# Antibody replacements against a bacterial TonB C-terminal domain-containing protein

The target is a bacterial TonB C-terminal domain-containing protein, and the sequence used may be just one domain of it. The binder is an antibody Fv.

Target sequence: MTNLALLPMPVPSKVRPYTLVAVFEVDEQGHAKLLHFNESKDASYNKKIRAMLAEIRFRPATKPDGTPVRDTTSIVAEARL

Starting heavy and light chains: VH: EVQLVESGGGLVQPGGSLRLSCAASGFNVGDKAVHWVRQAPGKGLEWVAYILGLDNVKYYADSVKGRFTISADTSKNTAYLQMNSLRAEDTAVYYCARDAHYVVPGFRQLSRFDYWGQGTLVTVSS VL: DIQMTQSPSSLSASVGDRVTITCRASQSIYNSLAWYQQKPGKAPKLLIYSASTLQSGVPSRFSGSRSGTDFTLTISSLQPEDFATYYCQQYLNLPATFGQGTKVEIK

Computed backbone of the complex, before any changes:
């Protein structure tokens, strides 16, 4: 089993099963803006998800010559049963 | 200059095995995911597998899971696709492609493919 | 899996024509869509990413747009080198999936 990034623990039973898909826009300086994620059924847990997502640090995408560009990317994290 | 060069394609009988190589230059295979995408003759594109070299994180399409193994050797800057139990429907040109984004450690990540190799033909025929 | 339904499967056009190709995603993919051009015997080439952003070195006659889950690639004035097959690809979630392709042929 590959240990990808984990959702905030503990994961409430009413949230499972849950696969987080979060979409970010990453600017030329590497600052990431959360555009959307598929919210869980638990509002308090969603606050923990947002806090975890805010801590992720990205490197900007680049042109072939190394110039940074703004782009979007998705990250995925799973709650196992 | 970013380049990807596939090799190892050929003719193989059903049930046989083949190993494809994807030699990368202009970037490190540990920094960006390397994907395999295949195209059957006269057909569209089908994603096959990816690997994050440093984390050894791997993911496979359902059509190849259990039969194909993706790997990477960062010292040779090369990704590999070991194909076992080959079937006629695996006949295709196999491309390796680079994910455009840098790997974020600890996360599965998907993006667009900004550089592709020239492809290598695999024919599975009795 | 996220299905991408691309249309038309082929079209015939003359040099100078405006060409429009569409893809529909089976669910919201936000702007996580790319367009590729592929000529016979060649690898795909990235044209558009993030639904509407032009890849470096791609001529400005190519453009992309989004309306909900519908995505459009437009070639404003078709050139001889644009006769090719075009694919959309979603990159929201694994597995990456492609449209079936649109072959653009000379009329």
């Amino acid at each position: 089993m590959t240990n990808l990034a984990l959702l905030p623990m503990p994961v409430p039973s009413k949230v499972r099963p849950y696969t987080l898909v979060a979409v970010f826009e990453v600017d030329e300086q590497g600052h990431a803006k959360l555009l959307h994620f598929n919210e869980s059924k638990d509002a308090s847990y969603n606050k923990k998800i947002r806090a975890m997502l805010a801590e992720i640090r990205f490197r900007p995408a680049t042109k072939p010559d190394g110039t940074p560009v703004r782009d979007t990317t998705s990250i995925v994290a799973e709650a196992r049963l | 200059e970013v380049q990807l060069v596939e090799s190892g394609g050929g003719l193989v009988q059903p049930g046989g095995s083949l190993r494809l190589s994807c030699a990368a230059s202009g970037f490190n295979v540990g920094d960006k995911a390397v994907h395999w995408v295949r195209q059957a003759p006269g057909k569209g594109l089908e994603w096959v597998a990816y690997i994050l070299g440093l984390d050894n994180v791997k993911y496979y399409a359902d059509s190849v899971k259990g039969r194909f193994t993706i790997s990477a050797d960062t010292s040779k800057n090369t990704a590999y696709l070991q194909m076992n139990s080959l079937r006629a429907e695996d006949t295709a040109v196999y491309y390796c492609a680079r994910d455009a984004h840098y790997v974020v450690p600890g996360f599965r990540q998907l993006s667009r493919f900004d550089y592709w190799g020239q492809g290598t033909l695999v024919t599975v025929s009795s | 899996d996220i299905q991408m339904t691309q249309s038309p499967s082929s079209l015939s056009a003359s040099v100078g024509d405006r060409v429009t190709i569409t893809c529909r995603a089976s669910q919201s993919i936000y702007n996580s869509l790319a367009w590729y051009q592929q000529k016979p015997g060649k690898a795909p080439k990235l044209l558009i990413y993030s639904a509407s952003t032009l890849q470096s070195g791609v001529p400005s006659r190519f453009s992309g747009s989004r309306s909900g889950t519908d995505f459009t690639l437009t070639i404003s004035s078709l050139q001889p080198e644009d006769f090719a097959t075009y694919y959309c690809q979603q990159y929201l979630n694994l597995p990456a999936t492609f449209g079936q392709g649109t072959k653009v042929e000379i009329k």

The site comprises the target's D71–E78 strand, other strand residues including V21 and V23, the I56–P64 loop, helical M52 and the N-terminus. Numbering is sequential along each chain and follows no antibody scheme.

All structures and outcomes here are computed, so real binding may differ. Each mutant is made from, and compared with, the best design so far, called the parent.

## 1. Heavy-chain V57T

Heavy-chain V57T, in CDR-H2, gives a predicted loss. Threonine adds a hydroxyl at similar size, but neither the starting design nor this mutant docks reliably, so no contact explains the result.

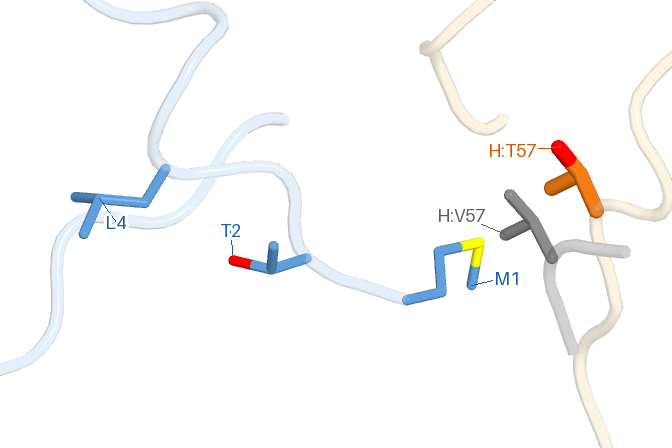
Heavy-chain V57T with target M1, T2 and L4, showing the old side chain in gray, the new in orange and the target in blue. In every panel, a dashed line is a polar contact in that particular model; the text follows the consensus of the predictions, so the two can differ.

## 2. Heavy-chain F107M and L110M, light-chain N93S

With heavy-chain F107M and L110M in CDR-H3 and light-chain N93S in CDR-L3, the modelled interface deteriorates. Flexible methionines replace an aromatic and a branched side chain, but the pose remains uncertain and no single replacement can be blamed.

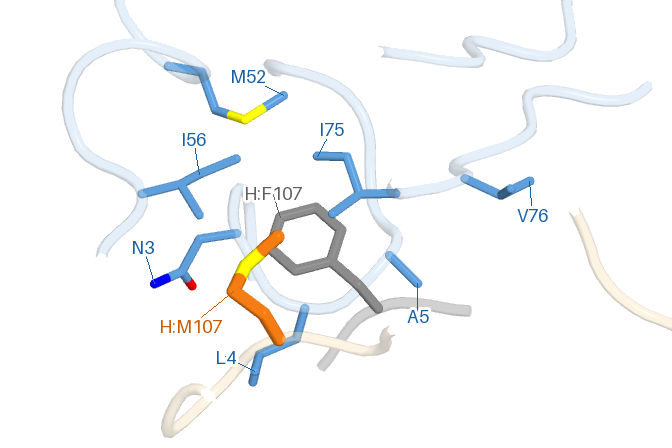
Heavy-chain F107M with target residues including M52, I56 and I75.

## 3. Heavy-chain V57L, V104Q and G106L

Combining heavy-chain V57L in CDR-H2 with V104Q and G106L in CDR-H3 makes no appreciable predicted difference. The larger side chains yield no dependable binding mode, and the parent stays.

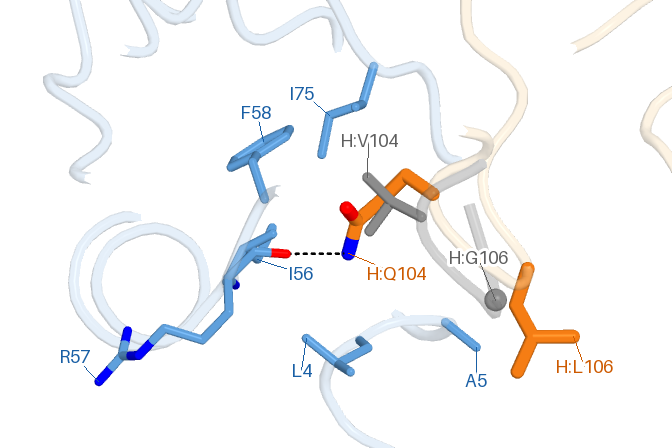
Heavy-chain V104Q and G106L with target residues including I56, F58 and I75.

## 4. Heavy-chain Y102R

A predicted loss follows heavy-chain Y102R in CDR-H3. A positive charge replaces the aromatic ring, but the placement is too uncertain to suggest a cause.

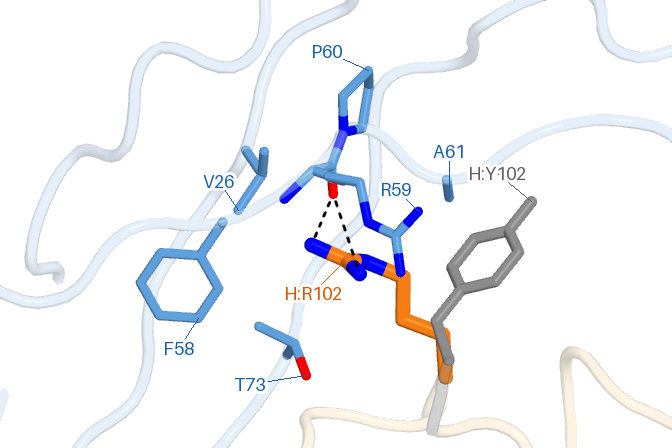
Heavy-chain Y102R with target residues including F58, R59 and P60, the old binder laid onto the new pose.

## 5. Heavy-chain L110R

The modelled interface deteriorates with heavy-chain L110R, which puts a charge in place of a hydrophobic CDR-H3 side chain. Neither version settles on the target, and the starting design remains the parent.

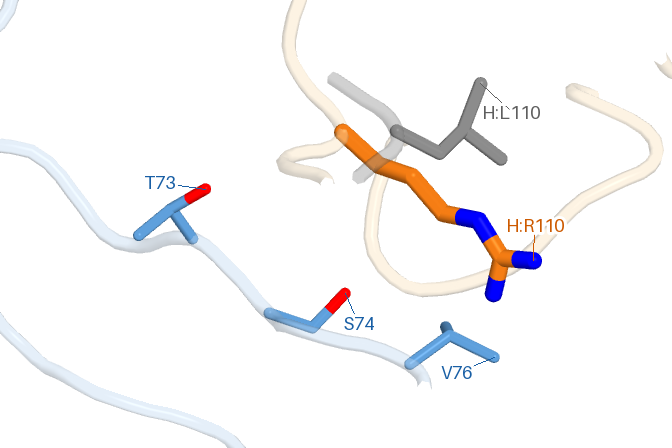
Heavy-chain L110R with target T73, S74 and V76.

## 6. Heavy-chain unchanged, light-chain S32L

Light-chain S32L, in CDR-L1, produces a large predicted gain. The antibody now adopts a defined pose, with the leucine against target T72. Leucine offers nonpolar surface that serine lacks, which plausibly helps seat the loop on the strand. This mutant becomes the parent.

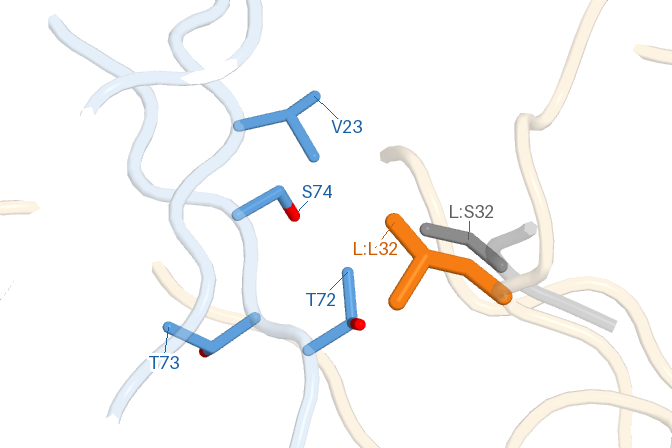
Light-chain S32L with target V23, T72, T73 and S74.

## 7. Heavy-chain Y102P

Heavy-chain Y102P results in a predicted loss. Tyrosine rests on target R59, and proline extends this to P60 and A61. However, heavy-chain H101 loses its hydrogen bond to target T73, while light-chain N31 and S56 come away from target T72 and P64, respectively. In this parent, proline's backbone constraint may cost more than its local packing returns, and it is not kept.

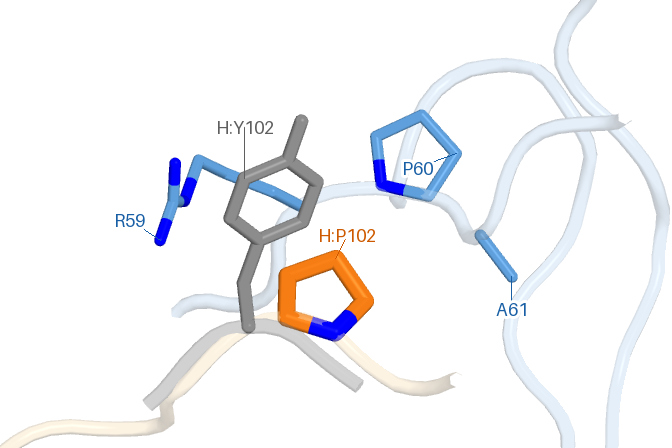
Heavy-chain Y102P with target R59, P60 and A61.

## 8. Heavy-chain D55N

Heavy-chain D55N leaves the modelled interface essentially unchanged. Neither residue contacts the target consistently from this CDR-H2 position, so its charge appears to matter little. The parent stays.

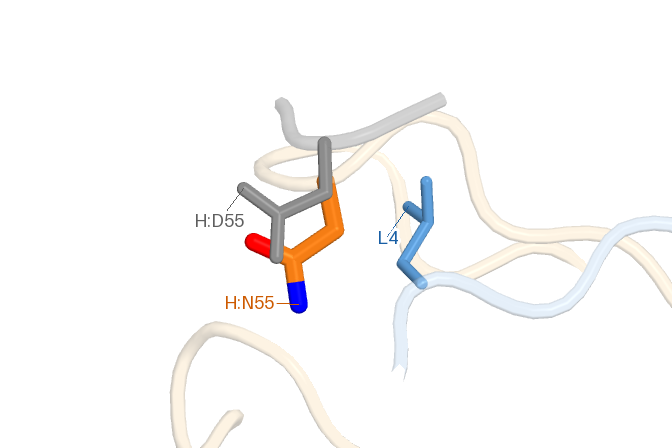
Heavy-chain D55N with target L4.

## 9. Heavy-chain R108I, light-chain L92I and A96L

The modelled interface improves with heavy-chain R108I and light-chain L92I and A96L together. In CDR-H3, I108 gives up arginine's salt bridge to target E78 but keeps the packing and backbone hydrogen bond with V76. In CDR-L3, I92 retains leucine's contact with target V21 and backbone hydrogen bond to S74, and also reaches V23. Light-chain position 96 has no stable contact before or after.

Heavy-chain H101, V104 and Q109 newly touch target A61, I75 and F58, respectively. Isoleucine's preference for extended backbones may suit binding along a strand, although the individual contributions are unresolved. All three replacements are carried forward.

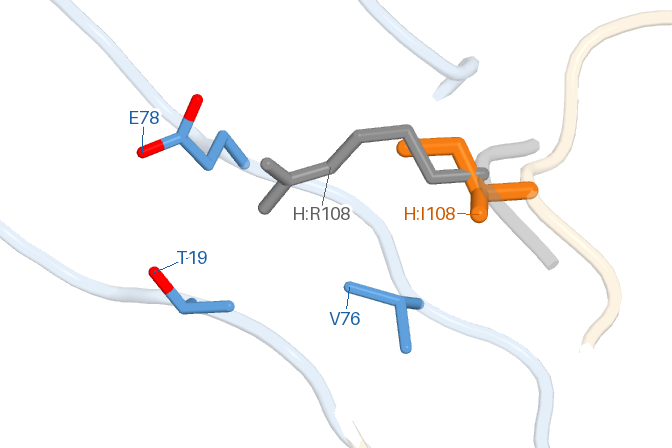
Heavy-chain R108I with target T19, V76 and E78.

## 10. Light-chain N31F

Light-chain N31F, in CDR-L1, causes a large predicted loss. Asparagine packs against and hydrogen-bonds to target T72, whereas phenylalanine finds no lasting contact. Heavy-chain V104 also leaves target I75, and a new backbone hydrogen bond between heavy-chain G106 and target A5 does not compensate. The position seems to call for a small polar partner for T72.

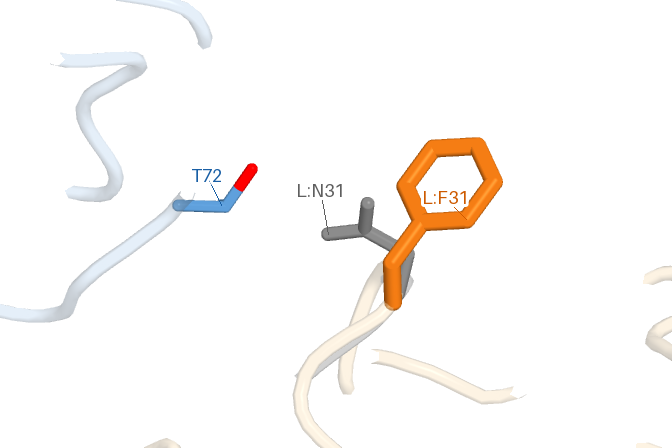
Light-chain N31F with target T72.

## 11. Heavy-chain Y102P

Applied to the current parent, heavy-chain Y102P yields a predicted gain. Proline keeps tyrosine's contact with target R59 and adds P60. Heavy-chain D31 forms a salt bridge with target R59, heavy-chain H101 meets target P60, and light-chain L32 reaches target S74. Heavy-chain V104 and light-chain Y30 lose their respective contacts with target I75 and V23.

The contrast with mutant 7 suggests that proline's constraint pays only once the replacements of mutant 9 have adjusted the fit. It is retained.

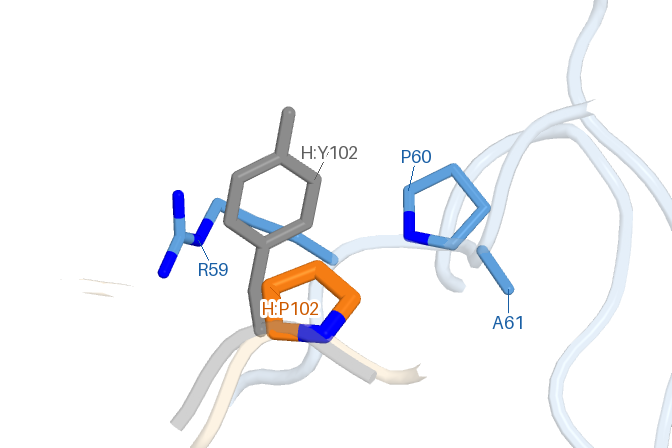
Heavy-chain Y102P with target R59, P60 and A61.

## 12. Heavy-chain V103G

Heavy-chain V103G, in CDR-H3, improves the modelled interface. Both residues only graze target R59, so the effect is probably indirect: glycine may let the loop relax beside the rigid proline. Heavy-chain V104 regains target I75 and heavy-chain Y59 packs against target E78, while heavy-chain H101 leaves target T73. This mutant becomes the parent.

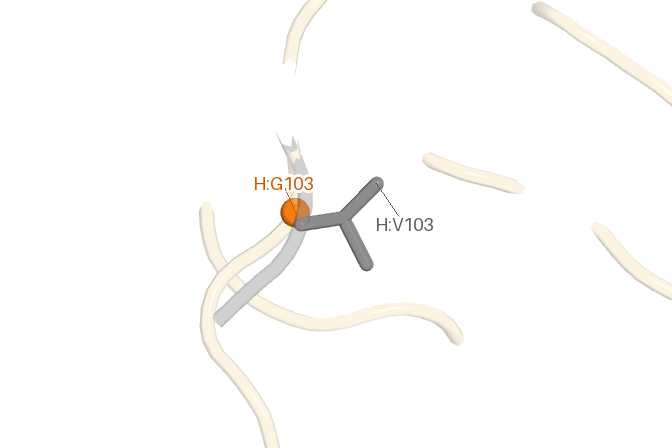
Heavy-chain V103G, with no target residue near enough to be drawn.

## 13. Light-chain L32F

With light-chain L32F, the modelled interface deteriorates sharply. Phenylalanine touches target V23, T72, T73 and S74, just as leucine does. Yet heavy-chain H101 loses its packing with target V26 and P60 and its hydrogen bond to the R59 backbone. The bulkier ring may shift the antibody enough to disturb the heavy-chain side.

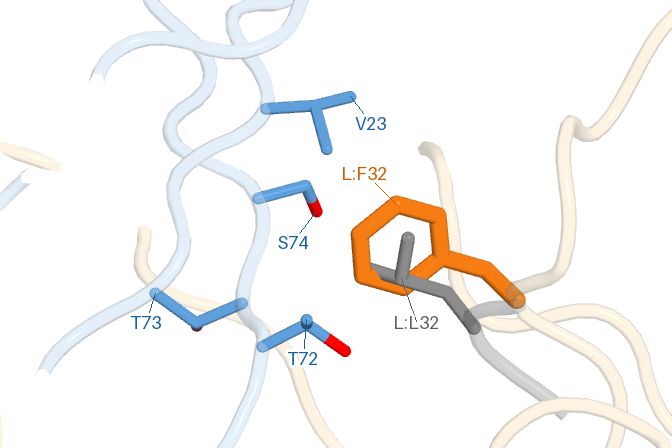
Light-chain L32F with target V23, T72, T73 and S74.

## 14. Light-chain L32S

Reversion by light-chain L32S brings a predicted loss. Serine only brushes target V23, T72 and S74, where leucine packs. Light-chain N31 loses its hydrogen bond to target T72 and light-chain I92 leaves target V21, although heavy-chain H101 regains target T73. Serine appears too small to fill this patch.

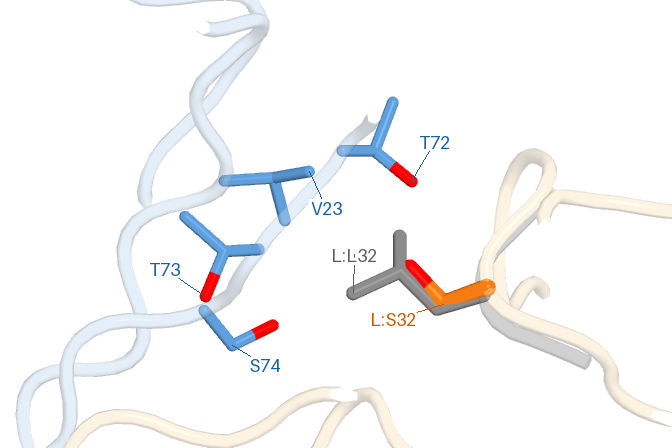
Light-chain L32S with target V23, T72, T73 and S74.

## 15. Heavy-chain D31H and L110G, light-chain N93T

Heavy-chain D31H and L110G with light-chain N93T give a large predicted loss. In CDR-H1, histidine forfeits aspartate's salt bridge to target R59. Glycine loses leucine's backbone hydrogen bonds to target T73 and S74, perhaps because it is too flexible to hold the strand pairing. Threonine, like asparagine, rests on target V21.

Heavy-chain H101 also detaches from target V26, R59 and P60, while light-chain S50 gains a hydrogen bond to target D71. The heavy-chain replacements are the likelier causes, but neither is isolated.

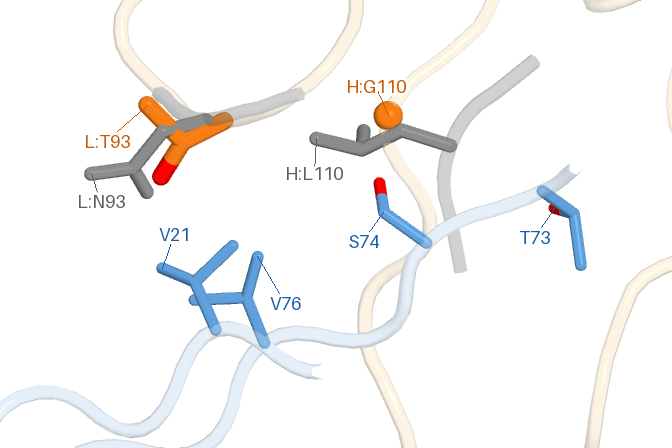
Light-chain N93T and heavy-chain L110G with target V21, T73, S74 and V76.

## 16. Heavy-chain Y59R

The prediction is about level for heavy-chain Y59R, in CDR-H2. Tyrosine packs against target M1 and E78 and hydrogen-bonds to the latter. Arginine instead forms a salt bridge with E78, and light-chain L32 loses target S74. The exchange appears even, and tyrosine stays.

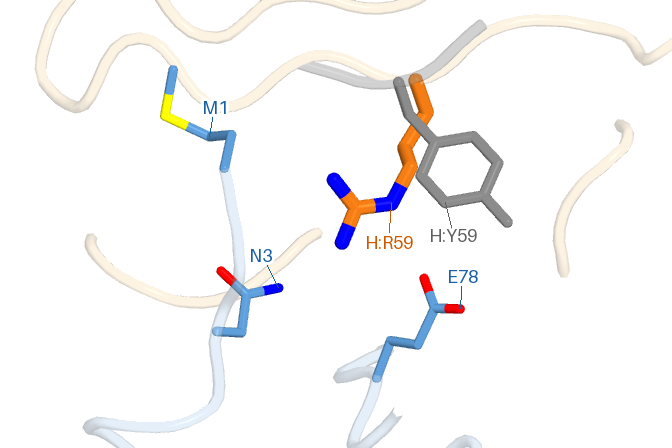
Heavy-chain Y59R with target M1, N3 and E78.

## 17. Light-chain L32D

Light-chain L32D leads to a predicted loss. Aspartate hydrogen-bonds to target T72 and touches T72 and T73, but lacks leucine's reach to V23 and S74. Light-chain S50 gains hydrogen bonding to target T72 as light-chain N31 loses it. Heavy-chain V57 meets target L4, and heavy-chain Y59 stops packing against target E78. Polar contacts seem a poor substitute for leucine's nonpolar fit.

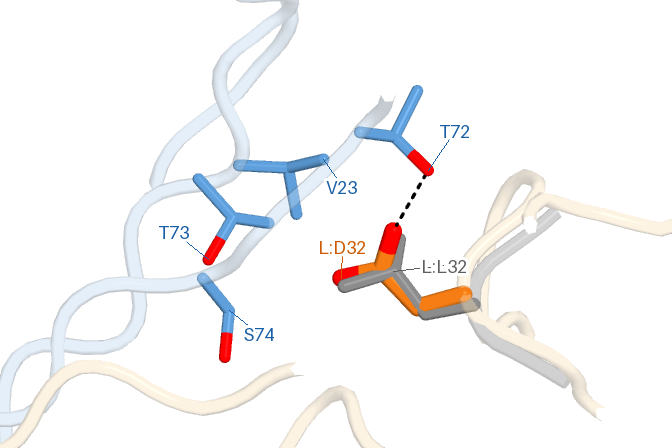
Light-chain L32D with target V23, T72, T73 and S74.

## 18. Heavy-chain N28S and P102Y, light-chain I92L

The modelled interface deteriorates when heavy-chain N28S accompanies heavy-chain P102Y and light-chain I92L. Position 28, in CDR-H1, has no stable contact either way, and tyrosine rests on target R59 as proline does. Leucine keeps isoleucine's contacts with target V21 and S74 but misses V23.

Heavy-chain H101 trades the target's R59 backbone and P60 for T73, and light-chain L32 leaves target S74. Both reversions may contribute, though their effects cannot be separated.

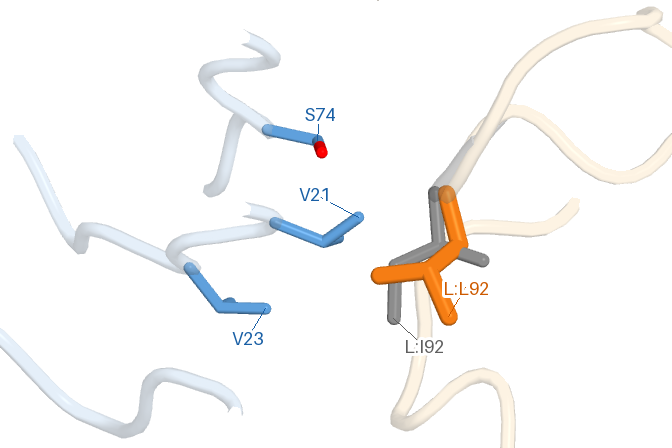
Light-chain I92L with target V21, V23 and S74.

## Best design and target preferences

Mutant 12 is the best design, with a confidently modelled interface and a large predicted gain over the start. It carries heavy-chain Y102P, V103G and R108I and light-chain S32L, L92I and A96L.

Final heavy and light chains: VH: EVQLVESGGGLVQPGGSLRLSCAASGFNVGDKAVHWVRQAPGKGLEWVAYILGLDNVKYYADSVKGRFTISADTSKNTAYLQMNSLRAEDTAVYYCARDAHPGVPGFIQLSRFDYWGQGTLVTVSS VL: DIQMTQSPSSLSASVGDRVTITCRASQSIYNLLAWYQQKPGKAPKLLIYSASTLQSGVPSRFSGSRSGTDFTLTISSLQPEDFATYYCQQYINLPLTFGQGTKVEIK

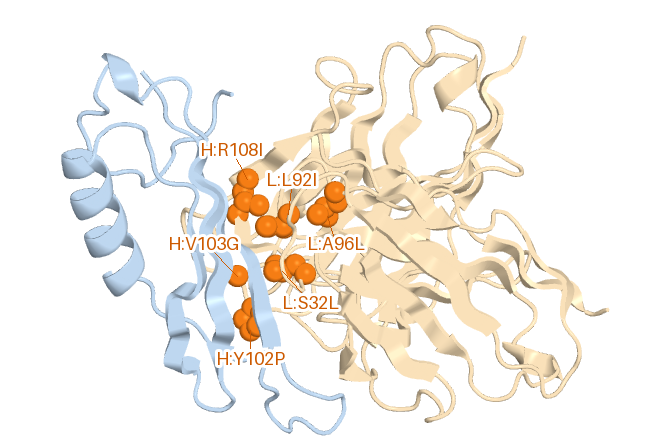
The final complex, with the target in pale blue, the binder in pale orange and side chains differing from the start as orange spheres.

The predictions favor a binder that pairs with the target's D71–E78 strand through the backbone of heavy-chain I108 and L110, with heavy-chain Q109 hydrogen-bonding to target T73. Hydrophobic heavy-chain V104 and F107 together cover target L6, M52, I56, F58, I75 and A77. On the light chain, the preference is for medium aliphatic side chains: leucine at 32 against target V23 and T72–S74, and probably isoleucine at 92 against V21 and V23.

Polar partners complete the modelled interface: light-chain N31 for target T72, and heavy-chain D31 for target R59, R112 for D71, and tyrosine or arginine at 59 for E78. Heavy-chain H101 hydrogen-bonds to target D71 and the R59 backbone. Proline and glycine at heavy-chain 102 and 103 are favored, though the proline's benefit depends on its background.

The predictions disfavor phenylalanine at light-chain 31 and small, acidic or bulky aromatic residues at light-chain 32. More tentatively, they argue against removing the heavy-chain D31 charge or placing glycine at heavy-chain 110.